# Substitutions in a minibinder against a Marispirochaeta Fe-S metabolism associated protein

The target is an Fe-S metabolism associated domain-containing protein from Marispirochaeta, or possibly one domain of it.

Target sequence: MCVRISDLREDLNLLSSWEERFEYVIDLGKDLPAFPENRKTEEYRVRGCMSRVWVYPRWEETDNTRVFRLLVESDSAIVKGLAAVLVMRYDGVPEADLPEDSSDGLFSELGFAEHISPSRRNGLAALEGRIRSFIDG

Starting design, a 69-residue minibinder: MKHYILSEEEYLALVKLLVDLMEARRRGEDNNPSESIRRRIRAAQRRFGIQGMTTDEIIRFLLEVLLNQ

Predicted structure:
């Protein structure tokens, strides 16, 4: 995963329509690292949308700190694309630098909030809540 | 846009069609899609009561329907 959140904002702001922005995000999801098949279990499953979603959060220990690592998977390219925005925000971030606020503002800033159903927005919030629970726990 | 109720199977099939259409467009093949894609487009047109759409219009329509699920 090489796209930083600032680069994502710049790329999306160059696109003239919400459709193009969602297409870009779908493509972003296609480039996410592979999710291990042996972790596609109920333990890693996130509920709250029509498609299946899995999340695998973990700490990567370094000499003096730990870095948060995040894999996501879905059988829906749309859901995986939206989840990839969360991966951009959290994956590879040292513990001290992790975001403390929700991604709701980010999705609004990127122009996605108007085009995502309340059910799908609740599913994204559930996914982020699962990520936050791991980080804070 | 009209709200559609989709089964899980129907939703996932349409997501795959969306991705296949985006891929065909990237390759410059959207004006001459494969027979498999054409059959799936016709099925979607019957399901949603739509006709006479370009590839770009079908992609836009599918995005709207699928994001509202």
């Amino acid at each position: 995963m090489c796209v930083r959140i600032s680069d994502l904002r710049e790329d999306l702001n160059l696109l003239s329509s919400w459709e193009e922005r969602f297409e870009y995000v779908i493509d972003l999801g296609k480039d996410l690292p592979a999710f291990p098949e042996n972790r596609k279990t109920e333990e890693y499953r996130v509920r709250g949308c029509m498609s299946r979603v899995w999340v695998y959060p973990r700490w990567e220990e370094t000499d003096n700190t730990r870095v948060f690592r995040l894999l996501v998977e879905s059988d829906s390219a749309i859901v995986k694309g939206l989840a990839a925005v969360l991966v951009m925000r959290y994956d590879g971030v040292p513990e001290a630098d992790l975001p403390e606020d929700s991604s709701d503002g980010l999705f609004s800033e990127l122009g996605f909030a108007e085009h995502i159903s309340p059910s799908r927005r609740n599913g994204l919030a559930a996914l982020e809540g699962r990520i936050r629970s791991f980080i804070d726990g | 846009m009209k709200h559609y109720i989709l089964s899980e199977e129907e939703y996932l099939a349409l997501v795959k069609l969306l991705v296949d259409l985006m891929e065909a467009r990237r390759r410059g093949e959207d004006n001459n899609p494969s027979e498999s894609i054409r059959r799936r487009i016709r099925a979607a047109q019957r399901r949603f009561g739509i006709q006479g759409m370009t590839t770009d219009e079908i992609i836009r329509f599918l995005l709207e329907v699928l994001l509202n699920q």

One side of the target site is helical and presents hydrophobic Trp18, Phe22 and Ile26 among charged Glu19, Glu23, Asp27 and Lys30. The rest comprises Met50 and Ser51, the stretch from Asp75 to Val79, and His115, Ile116, Ser117 and Arg120. The binder meets this surface with helices 1 and 3. All structures and effects described here are computational predictions, not measurements.

## 1. Val15Leu

Val15, in binder helix 1, rests against target Ser76 and Ala77. With Val15Leu, predicted affinity worsens relative to the starting design. Leucine also reaches target Ile78, but binder Leu18 loses Ile78 and binder Leu12 loses Ser76, suggesting that the larger side chain displaces its neighbours. Val15 stays.

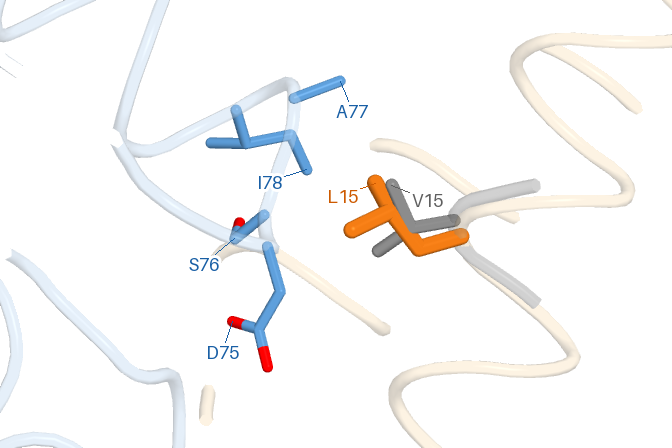
Val15Leu, with the old side chain in gray, the new one in orange, and target Asp75, Ser76, Ala77 and Ile78 in blue. Each close-up shows one of several predicted models, with close polar atoms joined by dashes; the text follows the consensus of the predictions, so the two can differ.

## 2. Val15Lys

Val15Lys puts a long, positively charged side chain where valine meets target Ser76 and Ala77. The substitution greatly weakens the predicted interaction and is dropped. No reliable bound arrangement emerges, so a poor fit of size and charge is only an inference.

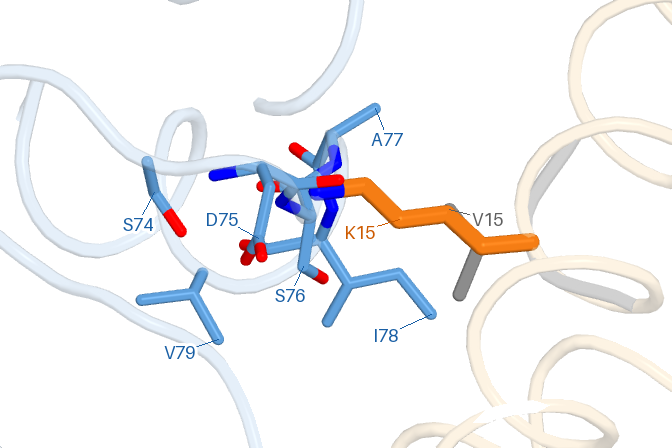
Val15Lys laid onto the earlier design's pose, beside target residues Ser74 to Val79.

## 3. Tyr11Thr

Tyr11, in binder helix 1, lies against target Met50 and Ser76 and hydrogen bonds to Ser76 and Arg120. Once Tyr11Thr is made, the binder is expected to grip far more loosely than the starting design. The complex cannot be modelled with confidence. Threonine retains a hydroxyl but is probably too short to reach the same partners, and tyrosine stays.

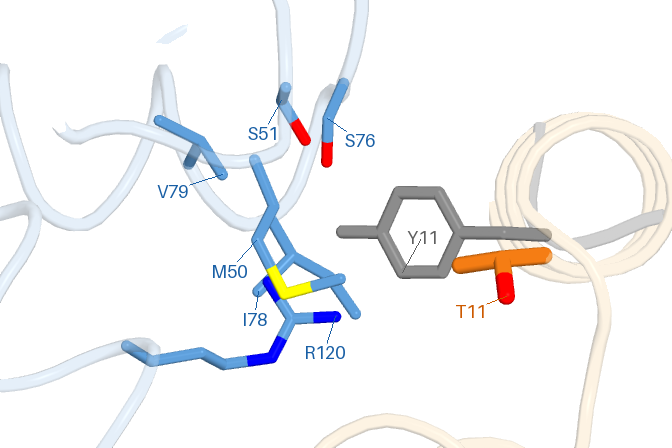
Tyr11Thr, with nearby target residues including Met50, Ser76 and Arg120.

## 4. Glu64Lys

Glu64, in binder helix 3, contacts target Trp18. Carrying Glu64Lys, the binder improves in predicted binding and becomes the best design so far. Lysine keeps the Trp18 contact, and binder Ile59 now meets target Glu23. A positive charge may better suit the neighbourhood of target Glu19, although no new salt bridge appears.

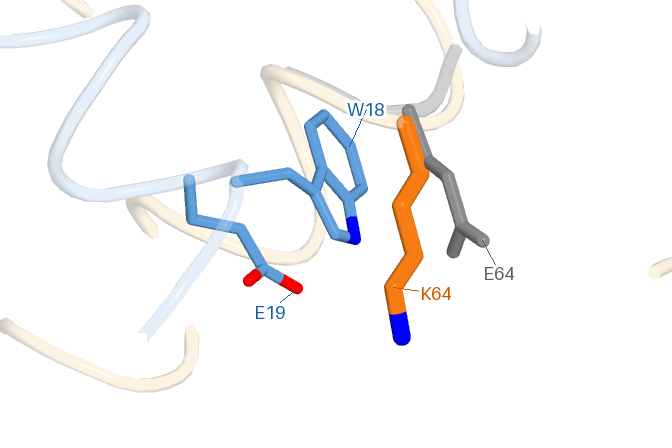
Glu64Lys beside target Trp18 and Glu19.

## 5. Leu63Tyr + Gln69Asn

In the best design so far, Leu63 of helix 3 sits against target Glu19 and Phe22, while terminal Gln69 only grazes target Met50, Ser117, Ser119 and Arg120. With Leu63Tyr + Gln69Asn, computed affinity worsens sharply, and neither substitution is kept.

Tyrosine covers target Trp18, Glu19, Phe22 and Ile26 and hydrogen bonds to the backbone of target Glu23, while Asn69 remains peripheral. Binder Ile59 loses its contact, and the Leu66 backbone loses its hydrogen bond to target Arg120. Accommodating the hydroxyl may be costly, but the two substitutions are not tested separately.

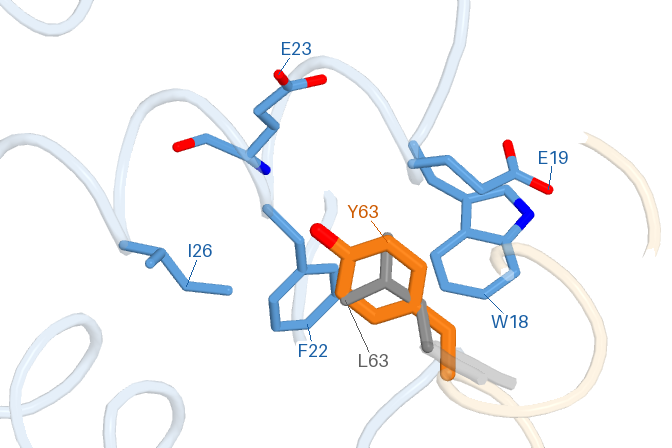
Leu63Tyr among target Trp18, Glu19, Phe22, Glu23 and Ile26.

## 6. Glu8Asn + Asn68Gln

Binder Glu8, in helix 1, now only brushes target Met50, and Asn68, in helix 3, lightly touches target Ser117. Glu8Asn + Asn68Gln strengthens the modelled interaction, and both substitutions are carried forward with Glu64Lys.

Gln68 hydrogen bonds to the backbone of target His115, Asn8 stays marginal, and the backbone bond from binder Leu66 to target Arg120 is lost. The gain could reflect glutamine's longer reach or the removal of a negative charge that lies near target Asp75 in the starting design. Neither substitution can be credited alone.

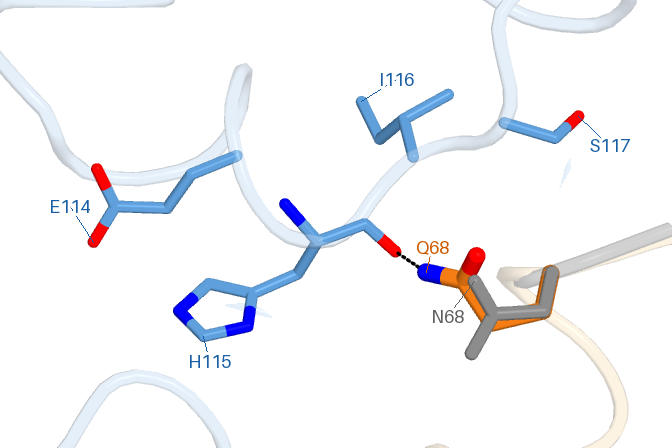
Asn68Gln beside target Glu114, His115, Ile116 and Ser117.

## 7. Val15Gln

Binder Val15 at this stage touches target Ser76, Ala77 and Ile78. Once Val15Gln is made, the predicted grip is much looser than that of the best design so far, so valine remains. Glutamine hydrogen bonds to the backbone of target Asp75 and Ala77, but binder Leu12 and Leu18 lose the same contacts as with Val15Leu. The new bonds apparently do not repay the disturbed packing and the burial of a polar group.

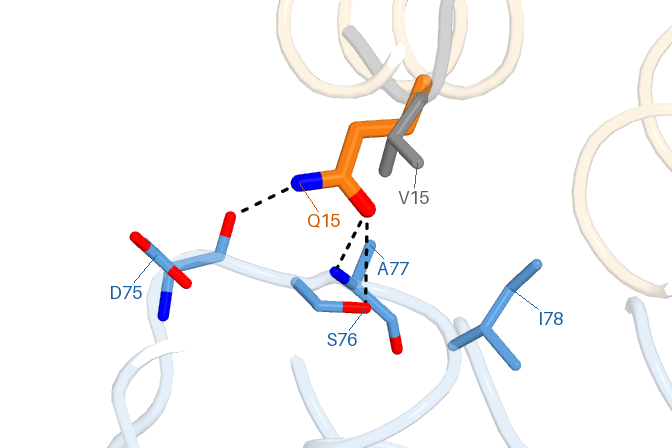
Val15Gln against target Asp75, Ser76, Ala77 and Ile78.

## 8. Met22Ser + Leu66Met

Met22, in binder helix 1, lies across target Glu23 and Ile26, and Leu66, in helix 3, contacts target Ile78. Carrying Met22Ser + Leu66Met, the candidate is severely impaired in predicted binding and is set aside. Its placement on the target is uncertain. Serine may give up hydrophobic contact and methionine may fit Ile78 less well, but their contributions cannot be separated.

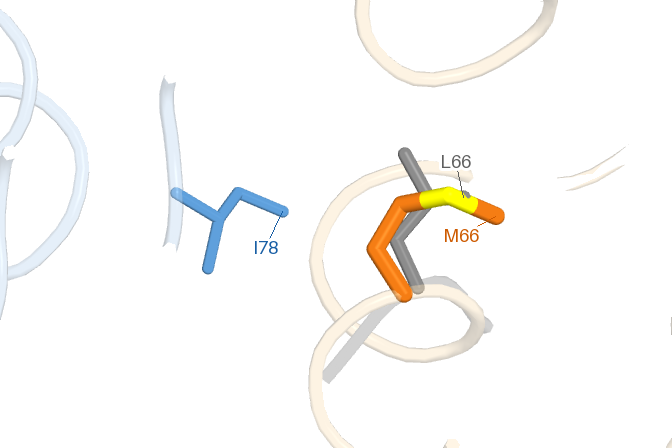
Leu66Met next to target Ile78.

## 9. Tyr11Thr + Arg60Asn

Binder Tyr11 packs against and hydrogen bonds to target Ser76 and Arg120, while Arg60, in helix 3, leans on target Glu19. With Tyr11Thr + Arg60Asn, predicted affinity falls steeply, and the pair is discarded. There is no dependable pose to inspect. Tyr11Thr alone causes a large loss in candidate 3 and could account for this one, leaving the effect of Arg60Asn unknown.

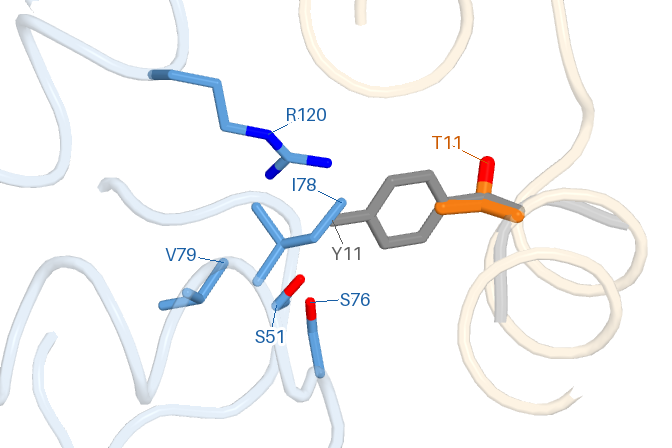
Tyr11Thr laid onto the earlier design's pose, near target Ser51, Ser76, Ile78, Val79 and Arg120.

## 10. Leu66Glu

Leu66Glu introduces an acid where the binder's leucine meets target Ile78. It greatly weakens the computed interaction and is not retained. Glutamate forms a salt bridge with target Arg120 and hydrogen bonds to Ser76 and the backbone of Ala77 and Ile78. However, binder Leu12 and Val15 both lose packing in that stretch. This loss and the cost of stripping water from a carboxylate probably outweigh the added bonds.

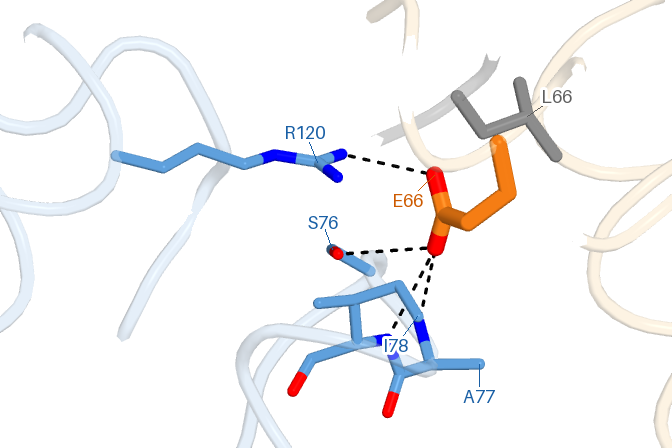
Leu66Glu with target Ser76, Ala77, Ile78 and Arg120.

## 11. Leu67Arg

Leu67, in binder helix 3, sits against target Trp18 and Phe22 and shares a backbone hydrogen bond with Ser117. Once Leu67Arg is made, the binder is expected to hold far more loosely than the best design so far, and leucine stays.

Arg67 keeps Trp18 and hydrogen bonds to target His115 and, through its backbone, Arg120. The Phe22 and Ser117 contacts disappear, as does the bond from binder Gln68 to His115. This aromatic patch seems to prefer a nonpolar partner.

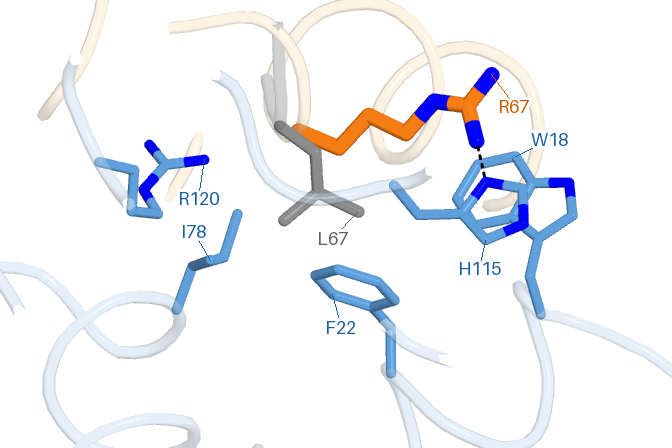
Leu67Arg among target Trp18, Phe22, Ile78, His115 and Arg120.

## 12. Leu63Phe

Binder Leu63 currently contacts target Trp18 and Glu19. Carrying Leu63Phe, the candidate improves in predicted binding and becomes the best design so far. The ring adds target Phe22, Glu23 and Ile26, and binder Leu67 gains target Ile78 and His115, although binder Ile59 loses target Glu23.

Broader packing is the likely benefit. Tyrosine covers a similar surface in candidate 5, which suggests that the loss there arises from its hydroxyl or the accompanying Gln69Asn rather than from the ring itself.

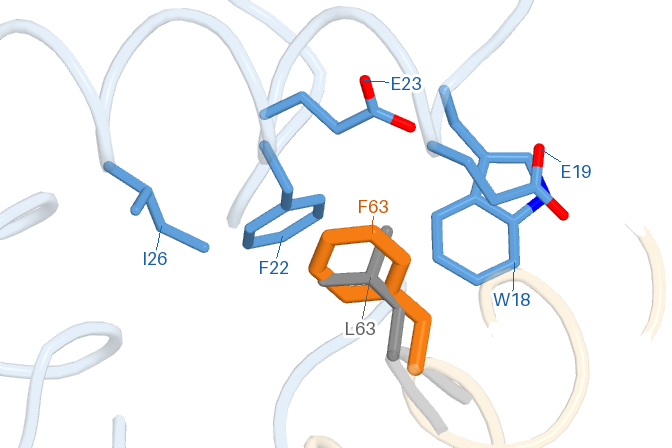
Leu63Phe among target Trp18, Glu19, Phe22, Glu23 and Ile26.

## 13. Met22His

Binder Met22 still rests on target Glu23 and Ile26. With Met22His, modelled affinity worsens greatly, so methionine is kept. Histidine retains Glu23 and hydrogen bonds to target Asp27 but no longer touches Ile26, and binder Leu67 loses target Ile78. Covering Ile26 appears to be worth more than the polar contact.

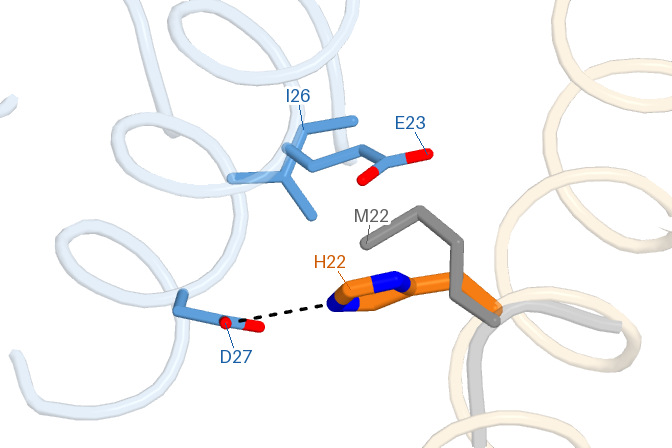
Met22His beside target Glu23, Ile26 and Asp27.

## 14. Arg60Lys

Arg60Lys exchanges one basic residue for another where binder helix 3 meets target Glu19. It leaves the predicted interaction essentially unchanged and is not adopted. Lysine makes the same contact, so either long, positive side chain seems adequate.

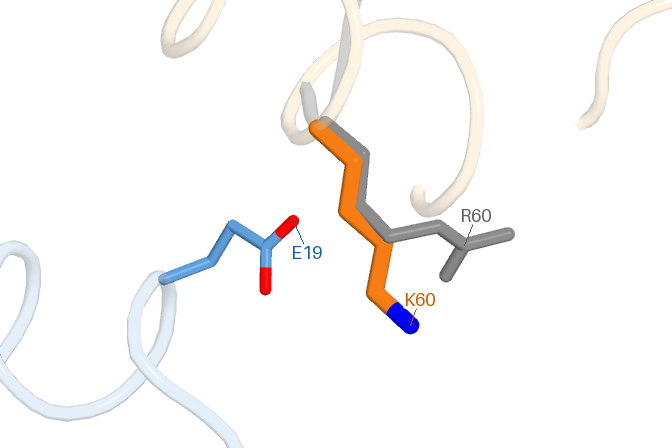
Arg60Lys next to target Glu19.

## 15. Asn8Gln

Binder Asn8 makes only glancing contact with target Met50. Once Asn8Gln is made, the binder is expected to grip about as tightly as the best design so far, which keeps Asn8. Glutamine hydrogen bonds to the Met50 backbone, but at the rim such a bond may merely replace one to water.

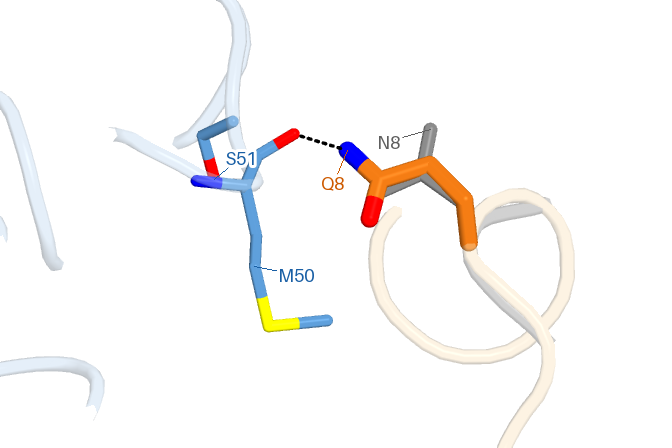
Asn8Gln beside target Met50 and Ser51.

## 16. Tyr11Gln

Binder Tyr11 engages target Ser76 and Arg120 through both packing and hydrogen bonds. Carrying Tyr11Gln, the candidate is impaired in predicted binding and is not kept. Glutamine preserves only the hydrogen bond to Arg120, while binder Leu66 regains its backbone bond to that residue. This partial replacement may explain why the loss is milder than with threonine.

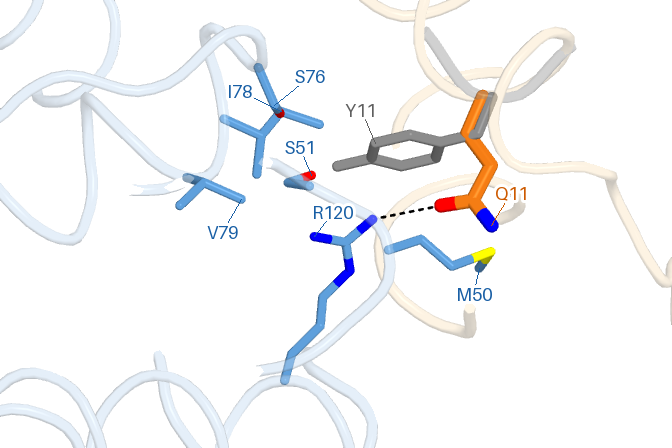
Tyr11Gln, with nearby target residues including Met50, Ser76 and Arg120.

## The best design and what the target favors

The best design overall carries Glu8Asn + Leu63Phe + Glu64Lys + Asn68Gln. It is predicted to bind far better than the starting design, with a confidently modelled interface.

Final sequence: MKHYILSNEEYLALVKLLVDLMEARRRGEDNNPSESIRRRIRAAQRRFGIQGMTTDEIIRFLFKVLLQQ

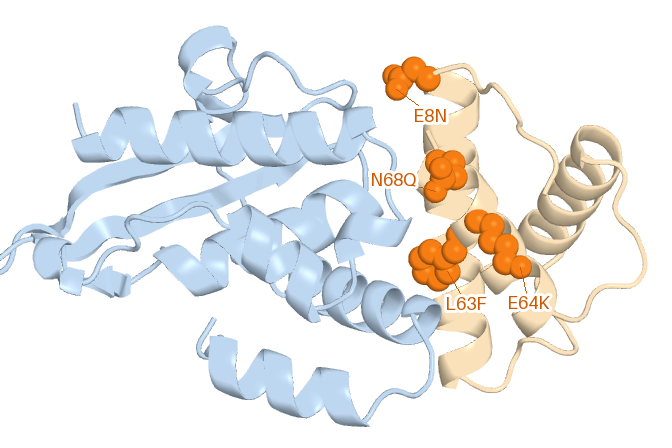
The whole final complex, with the target in pale blue, the binder in pale orange and side chains that differ from the start as orange spheres.

The predictions favor a closely fitted, largely nonpolar core. On binder helix 1, this means tyrosine at 11 for target Ser76 and Arg120, compact valine at 15 against Ala77 and Ile78, and methionine at 22 over Ile26. On helix 3, it means phenylalanine at 63 across target Trp18, Phe22 and Ile26, leucine at 66 on Ile78, and leucine at 67 against the aromatic pair.

At the binder's rim, the predictions favor lysine over glutamate at 64, and Asn8 with Gln68 as a pair, while tolerating glutamine at 8 and lysine at 60. Binder Leu12 and Leu18 add packing, and binder Glu23, Arg25 and Arg26 form salt bridges with target Lys30, Glu23 and Asp27, respectively, but no candidate tests these positions.

The predictions disfavor larger side chains at 15, loss of the ring at 11, and polar or charged replacements at 22, 66 and 67. At these core positions, new hydrogen bonds repeatedly accompany weaker predicted binding when existing packing is lost.